User: The target is the response regulator MprA from Calidithermus, possibly just one domain of it: MALILVVDDEASIRSFLRRTLSLYGHEVMVGETGLQAVEITAERCPDLMILDYNLPGLDGLEVLEAVARRCPSHKVLMLTGREDHEVEDRAVALGVGAFVQKPIDLNRLIALVDALLESP

The starting design is a 64-residue minibinder: MTPGERLFAPLVRAFNAFRRALAEIGPDSPEGRRADERAARFFDRKFDILDVLIEEDKRRAAQQ

Here is the predicted structure of the unmutated complex.
């Protein structure tokens, strides 16, 4: 059992991931914006953050930087619409452990979630 | 395969298919946002059914 924060402005992603990860026994928090992600993590550090790069307000890298300072032990899976070497390199430097390119495939995403939660 | 297990896999396939279709429409378009919100409600209703089936499967197994 882990605490997972899902940050994405697309309602179907938030809804489906919340319900699926809850079936797997996790507690799930959701956010729609980068600012919400920062506010939520100021209250509770998740074990894993599933984070969309393209968020309204603060983008995913800005969120990563802010959250990494507060929650140094959390794991991150980043959702990307389009990979850029510079973005990817910066995300890895900020502690991102895995990437999933949109449109997401849920089977692949769940496998990566499991792998990240099992890692030290 | 239990009734709950029989519903979950098709639901995952439907989600994956919807995500691909939404990408073609443009998820940031007004049409895409409306479709996404409708899909969220649709999947929530399906999960409500799935939760009931999983509970029934558990009760059935406990009677063995």
């Amino acid at each position: 059992m882990a605490l997972i924060l899902v940050v994405d402005d697309e309602a179907s992603i938030r809804s489906f991931l919340r319900r699926t990860l809850s079936l797997y026994g996790h507690e799930v928090m959701v956010g729609e914006t980068g600012l919400q992600a920062v506010e939520i993590t100021a209250e509770r550090c998740p074990d894993l953050m599933i984070l969309d790069y393209n968020l309204p307000g603060l983008d995913g890298l800005e969120v990563l930087e802010a959250v990494a300072r507060r929650c140094p032990s959390h794991k991150v899976l980043m959702l990307t619409g389009r990979e850029d070497h510079e973005v990817e390199d910066r995300a890895v430097a900020l502690g991102v452990g895995a990437f999933v390119q949109k449109p997401i495939d849920l089977n692949r995403l769940i496998a990566l979630v499991d792998a990240l939660l099992e890692s030290p | 395969m239990t009734p709950g297990e029989r519903l979950f896999a098709p639901l995952v396939r439907a989600f994956n298919a919807f995500r691909r279709a939404l990408a073609e429409i443009g998820p940031d378009s007004p049409e895409g946002r409306r479709a996404d919100e409708r899909a969220a409600r649709f999947f929530d209703r399906k999960f409500d059914i799935l939760d009931v089936l999983i509970e029934e499967d558990k009760r059935r197994a406990a009677q063995q």

How does it sit?

Advisor: The structures and binding effects discussed here are all computed, and none has been measured. Two binder helices lie against the target. The binder's F8, L11, F15, F43, F47 and I54 cover a mostly nonpolar stretch made of the target's I13, F16, T20 and L23. The binder's D44, D48 and D51 form salt bridges with target R19, while its D36 hydrogen-bonds to the backbone of target A11 and S12.

User: What happens with F15L and F43Q? Binder F15 packs against target S12, I13 and F16, and binder F43 against that same F16.

Advisor: The mutant ranks far worse than the starting design, and no reliable binding pose emerges. Removing both aromatic rings probably leaves target F16 poorly covered, though their separate costs are unknown.

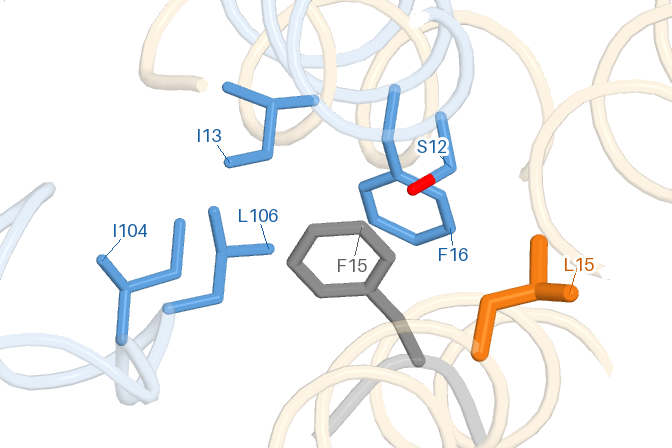
F15L near target I13 and F16, with the mutant laid onto the earlier pose, the old side chain gray, the new one orange and target residues blue. In every panel, a dashed line is a polar contact in that particular model; the discussion ignores those that don't recur across predictions.

User: And R19K with A23Q? Binder R19 bridges to target E10, hydrogen-bonds to S12, and lies against I13 and near the positive K102. Binder A23 has no steady contact.

Advisor: The prediction is essentially unchanged, so the starting design stays. Lysine keeps the contacts with target E10, S12 and I13 without crowding K102, and Q23 reaches target P103. Swapping one long cation for another seems to matter little.

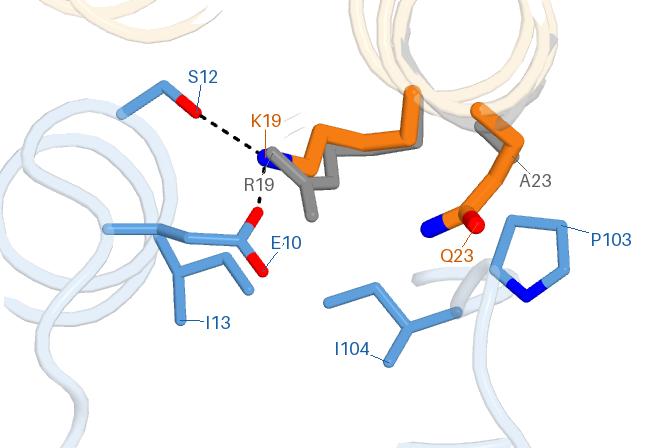
R19K and A23Q with target E10, S12, I13 and P103.

User: What about L11N and A39P? Binder L11 rests on target F16, and binder A39 grazes target S12.

Advisor: This pair comes out far behind in the prediction, with no dependable pose. Asparagine is a poor partner for an aromatic ring, and proline tends to break helices, so either could be responsible.

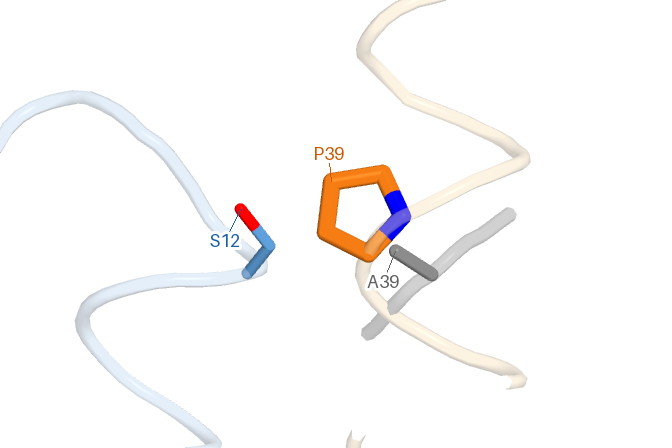
A39P beside target S12.

User: Next are R19Q and D44E. Binder R19 still meets target E10, S12 and I13, near K102. Binder D44 hydrogen-bonds to target S15 and bridges to the target's own R19.

Advisor: The modelled interaction gets stronger, making this the best design so far. Q19 gives up the salt bridge but keeps target S12 and I13, touches I104 and brings no positive charge near K102. The longer E44 bridges to both target R18 and R19. Extra reach and less repulsion may each contribute, and both substitutions carry forward.

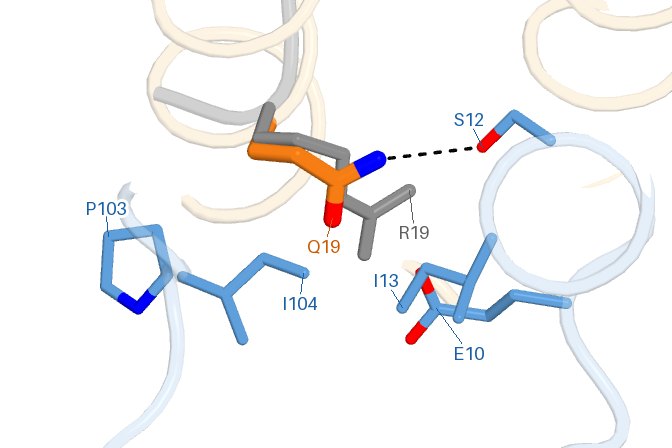
R19Q among target E10, S12, I13 and I104.

User: How do L7F and V12I fare on top of that? Binder L7 has no steady contact, and binder V12 touches target F16 and L106.

Advisor: The predicted effect is positive, so both join the best design so far. F7 makes no steady contact either, and I12 packs only against target L106. The contacts do not explain the gain.

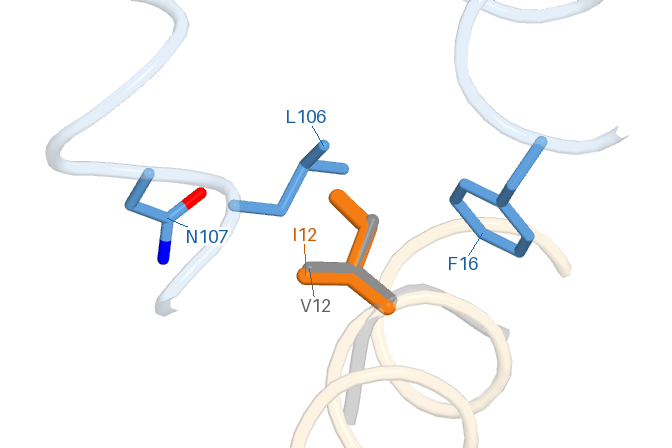
V12I with target F16, L106 and N107.

User: What do F15V and Q19L do? Binder F15 now sits on target I13, F16 and L106, while binder Q19 hydrogen-bonds to target S12 and touches I13.

Advisor: They rank worse than the best design so far. V15 loses target I13, and L19 trades its hydrogen bond for packing on target I13, F16 and I104. Binder L11 also slips off target F16. Valine may be too small to replace the ring.

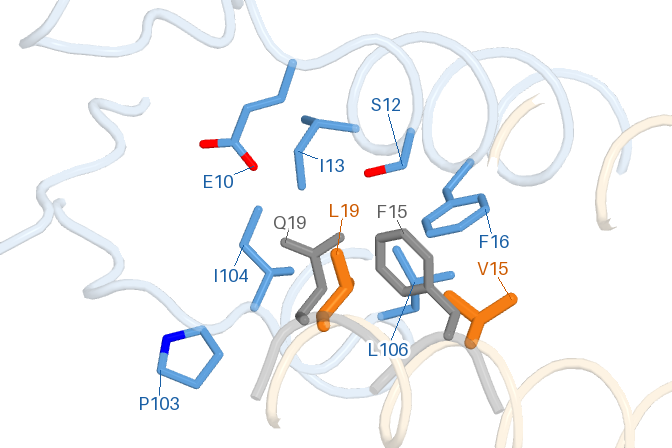
Q19L and F15V near target S12, I13, F16 and L106.

User: Suppose Q19M comes with D28N. Binder Q19 contacts target S12 and I13, and binder D28 lies near the like-charged target D9.

Advisor: The mutant ranks about level and is not kept. M19 packs on target I13, P103 and I104, and N28 only brushes target D9. Added packing or eased repulsion may offset the lost hydrogen bond to S12.

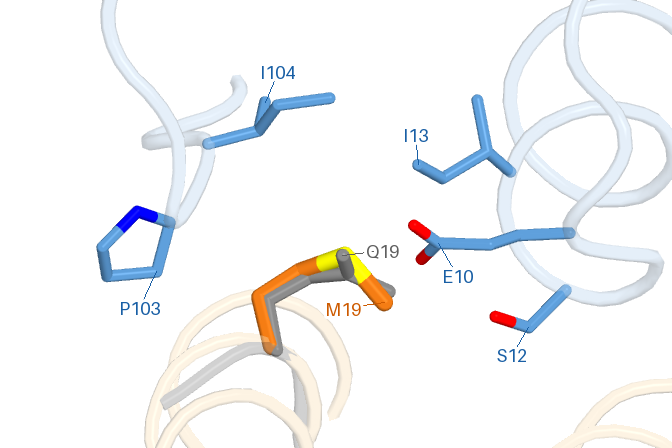
Q19M with target I13, P103 and I104.

User: And Q19H with R33Y? Besides binder Q19 on target S12 and I13, this involves binder R33, which now only grazes target D9.

Advisor: Here the modelled interaction gets weaker. H19 keeps glutamine's contacts and Y33 hydrogen-bonds to target D9, but binder N16 loses a hydrogen bond to target D105 and binder F18 leaves target S12. The bulkier rings may shift the fit.

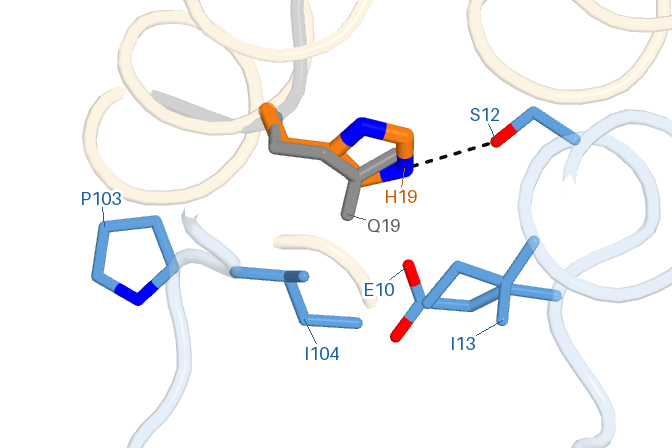
Q19H beside target S12 and I13.

User: What if F15V is paired with P27N? Binder F15 covers target I13, F16 and L106, and P27, in the binder's loop, just reaches target E10.

Advisor: The predicted effect is strongly negative. N27 hydrogen-bonds to target E10, but V15 retains only target F16, and the binder's L11 and N16 lose target F16 and D105 respectively. Both F15V mutants fall behind, which suggests this position needs bulk, though losing the rigid proline may add to the cost.

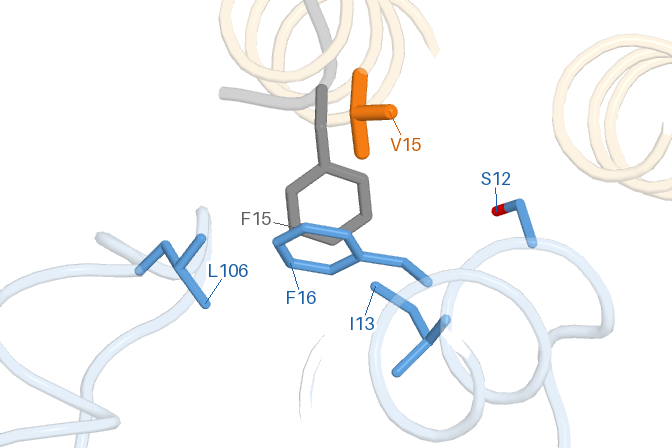
F15V facing target I13, F16 and L106.

User: How about F18Y and E44R? Binder F18 lies on target S12, and binder E44 engages target S15, R18 and R19.

Advisor: The mutant comes out behind in the prediction. Y18 hardly meets target S12, and R44 hardly meets target R19. The salt bridges are gone, and a positive side chain probably sits badly beside the target's arginines.

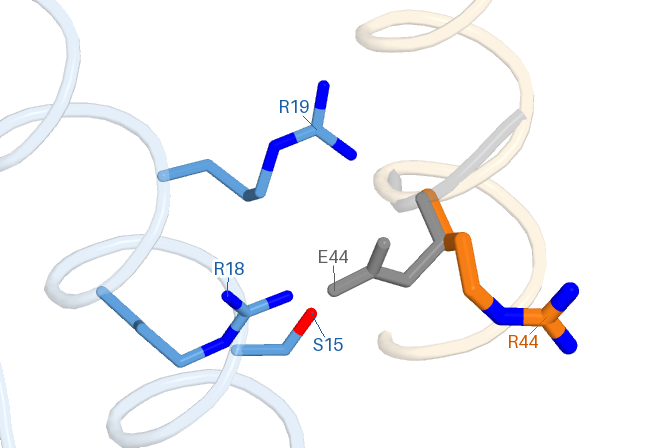
E44R near target S15, R18 and R19.

User: Take D36A and F47Y. Binder D36 lies against target E10 and hydrogen-bonds to A11 and S12. Binder F47 packs on target F16, R19, T20 and L23.

Advisor: That combination ranks worse. A36 cannot make those side-chain hydrogen bonds, while Y47 gains one to target T20 but loses L23. Aspartate likely suits the exposed backbone amides at the start of the target's helix, despite nearby E10, but either substitution could be costly.

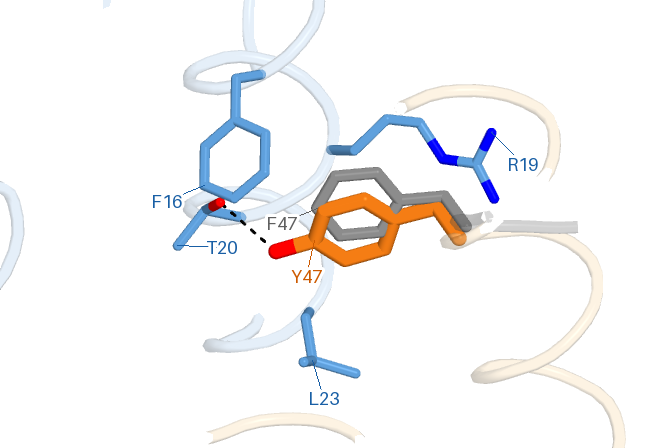
F47Y against target F16, R19, T20 and L23.

User: What comes of N16K and E44A? Binder N16 hydrogen-bonds to target D105 and the L106 backbone, and binder E44 holds target S15, R18 and R19.

Advisor: The modelled interaction hardly changes, and neither substitution is kept. K16 bridges to target D105 and touches P103, while A44 makes only glancing contact. The new salt bridge may compensate for those lost, or E44 may matter less than its contacts imply.

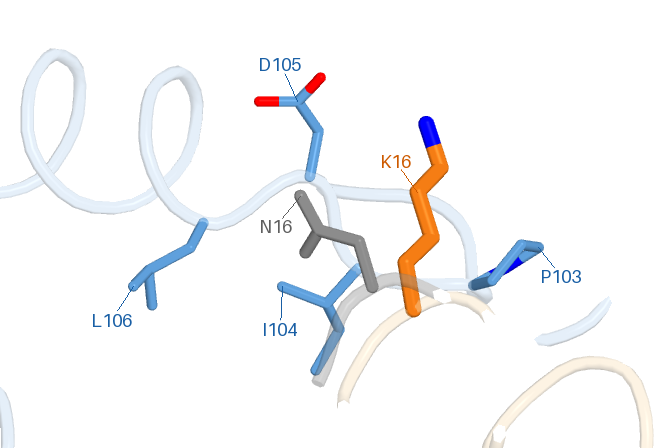
N16K with target P103, D105 and L106.

User: And L22E with R33G? Binder L22 grazes target E10, and binder R33 grazes target D9.

Advisor: The predicted effect is negative. E22 puts a like charge near target E10, G33 makes no steady contact, and binder N16 loses target D105. Repulsion at this acidic loop is a plausible cause, as is glycine loosening the binder's helix.

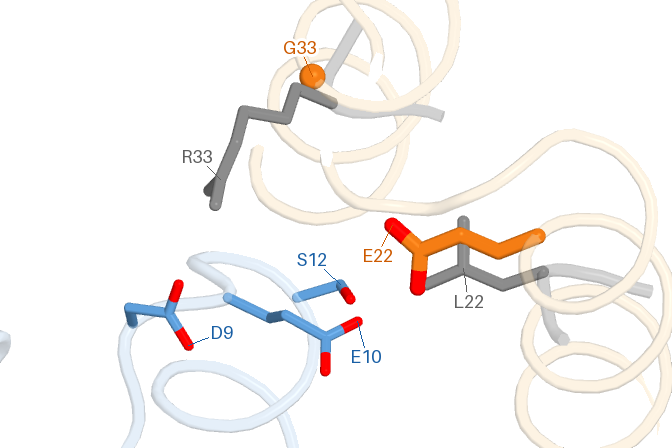
L22E and R33G near target D9 and E10.

User: Q19R and E44D restore two starting residues. Binder Q19 touches target S12 and I13, and binder E44 reaches target S15, R18 and R19. What follows?

Advisor: The modelled interaction gets weaker. Binder R19 regains the bridge to target E10 but again approaches K102, and D44 bridges only to target R19. This supports the earlier gain from the pair without separating the two substitutions.

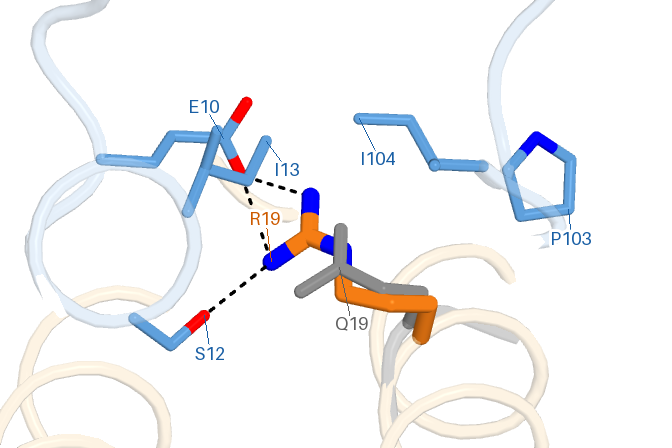
Q19R among target E10, S12 and I13.

User: What about D36E and F43L? Binder D36 hydrogen-bonds to target A11 and S12, and binder F43 packs on target S12 and F16.

Advisor: The mutant ranks far worse. E36 keeps the hydrogen bonds but packs less against target A11 and S12, and L43 keeps the same partners. Elsewhere, binder L11 loses target F16 and binder N16 its bond to target D105. These changes seem modest for such a drop, so exact side-chain shape may matter.

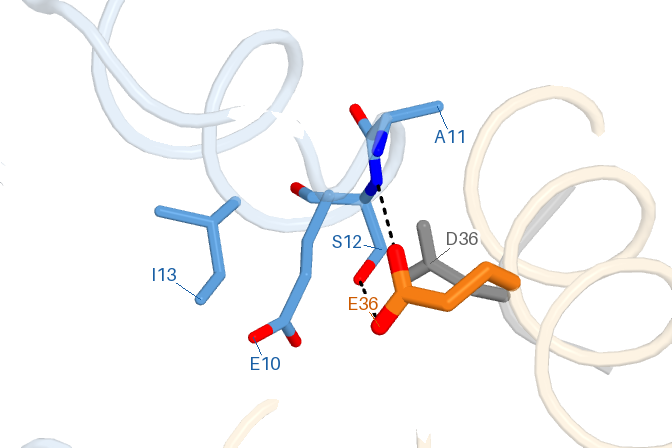
D36E with target E10, A11 and S12.

User: How do R20Q and F47L compare? Binder R20 rests on target P103, and binder F47 spans target F16, R19, T20 and L23.

Advisor: They come out behind in the prediction. Q20 still rests on target P103, but L47 no longer reaches target T20 or L23. The smaller leucine probably leaves that end of the patch underfilled.

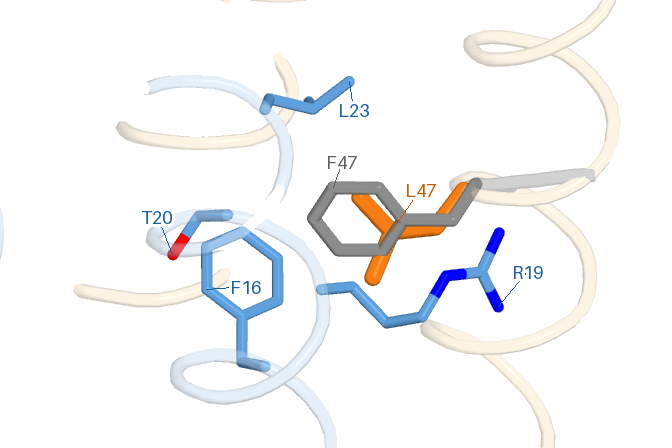
F47L near target F16, R19, T20 and L23.

User: And Q19H with A40F? Binder Q19 meets target S12 and I13, and binder A40 sits against target A11.

Advisor: The ranking gets worse. F40 spreads over target A11, S12 and S15, while H19 moves to target E10, K102, P103 and I104. Binder N16 loses its bond to target D105. A large ring in alanine's place may displace its neighbors, though histidine could share the blame.

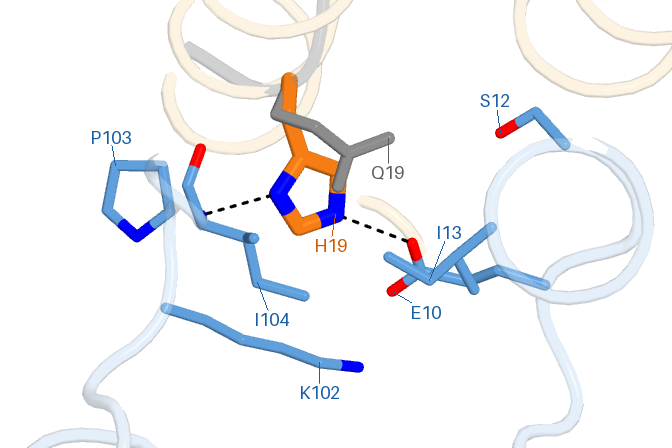
Q19H with target E10, K102, P103 and I104.

User: What happens when F47L comes with I54E? Binder F47 covers target F16, R19, T20 and L23, and binder I54 also packs on that L23.

Advisor: The modelled interaction gets much weaker. L47 again loses target T20 and L23, and E54 scarcely touches L23. The drop exceeds that with F47L and R20Q, suggesting a further cost when a charged residue replaces nonpolar cover on target L23.

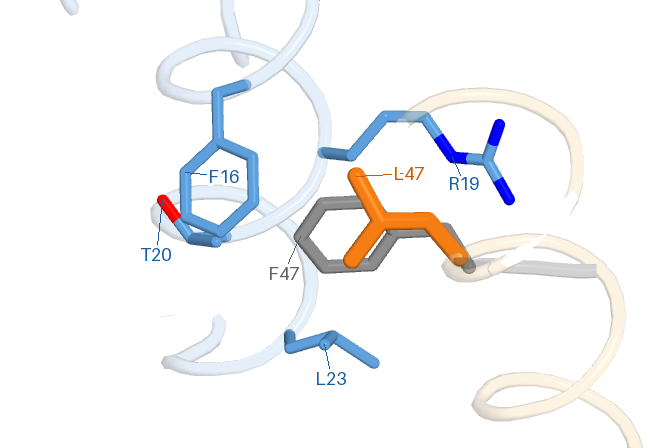
F47L beside target F16, T20 and L23.

User: Which design is best overall, and what does this target want?

Advisor: The best carries L7F, V12I, R19Q and D44E. It ranks far better than the start, with a confidently predicted interface: MTPGERFFAPLIRAFNAFQRALAEIGPDSPEGRRADERAARFFERKFDILDVLIEEDKRRAAQQ

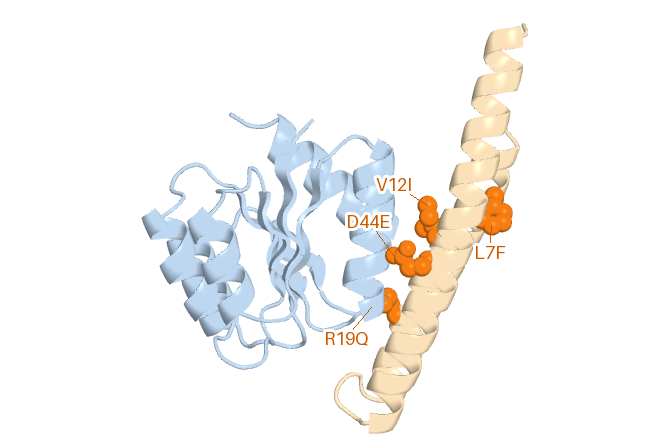
The final complex, with the target pale blue, the binder pale orange and side chains that differ from the start as orange spheres.

Every mutant changes two positions, so individual preferences are inferences. The predictions favor broad nonpolar cover over the target's I13, F16, T20, L23 and L106, with phenylalanine at binder positions 15, 43 and 47, leucine at 11, and isoleucine at 12 and 54.

Around that core, they favor aspartate at binder position 36 against target A11 and S12, a small residue at 40, and glutamine at 19, where methionine also appears tolerated. Binder E44, D48 and D51 complement the target's arginines, although alanine at 44 holds level when lysine at 16 pairs with target D105.

The predictions argue against shrinking the core rings, making the nonpolar contacts polar, and placing proline or glycine in the second helix. They also disfavor a positive charge at binder position 44 and an added negative one beside target E10.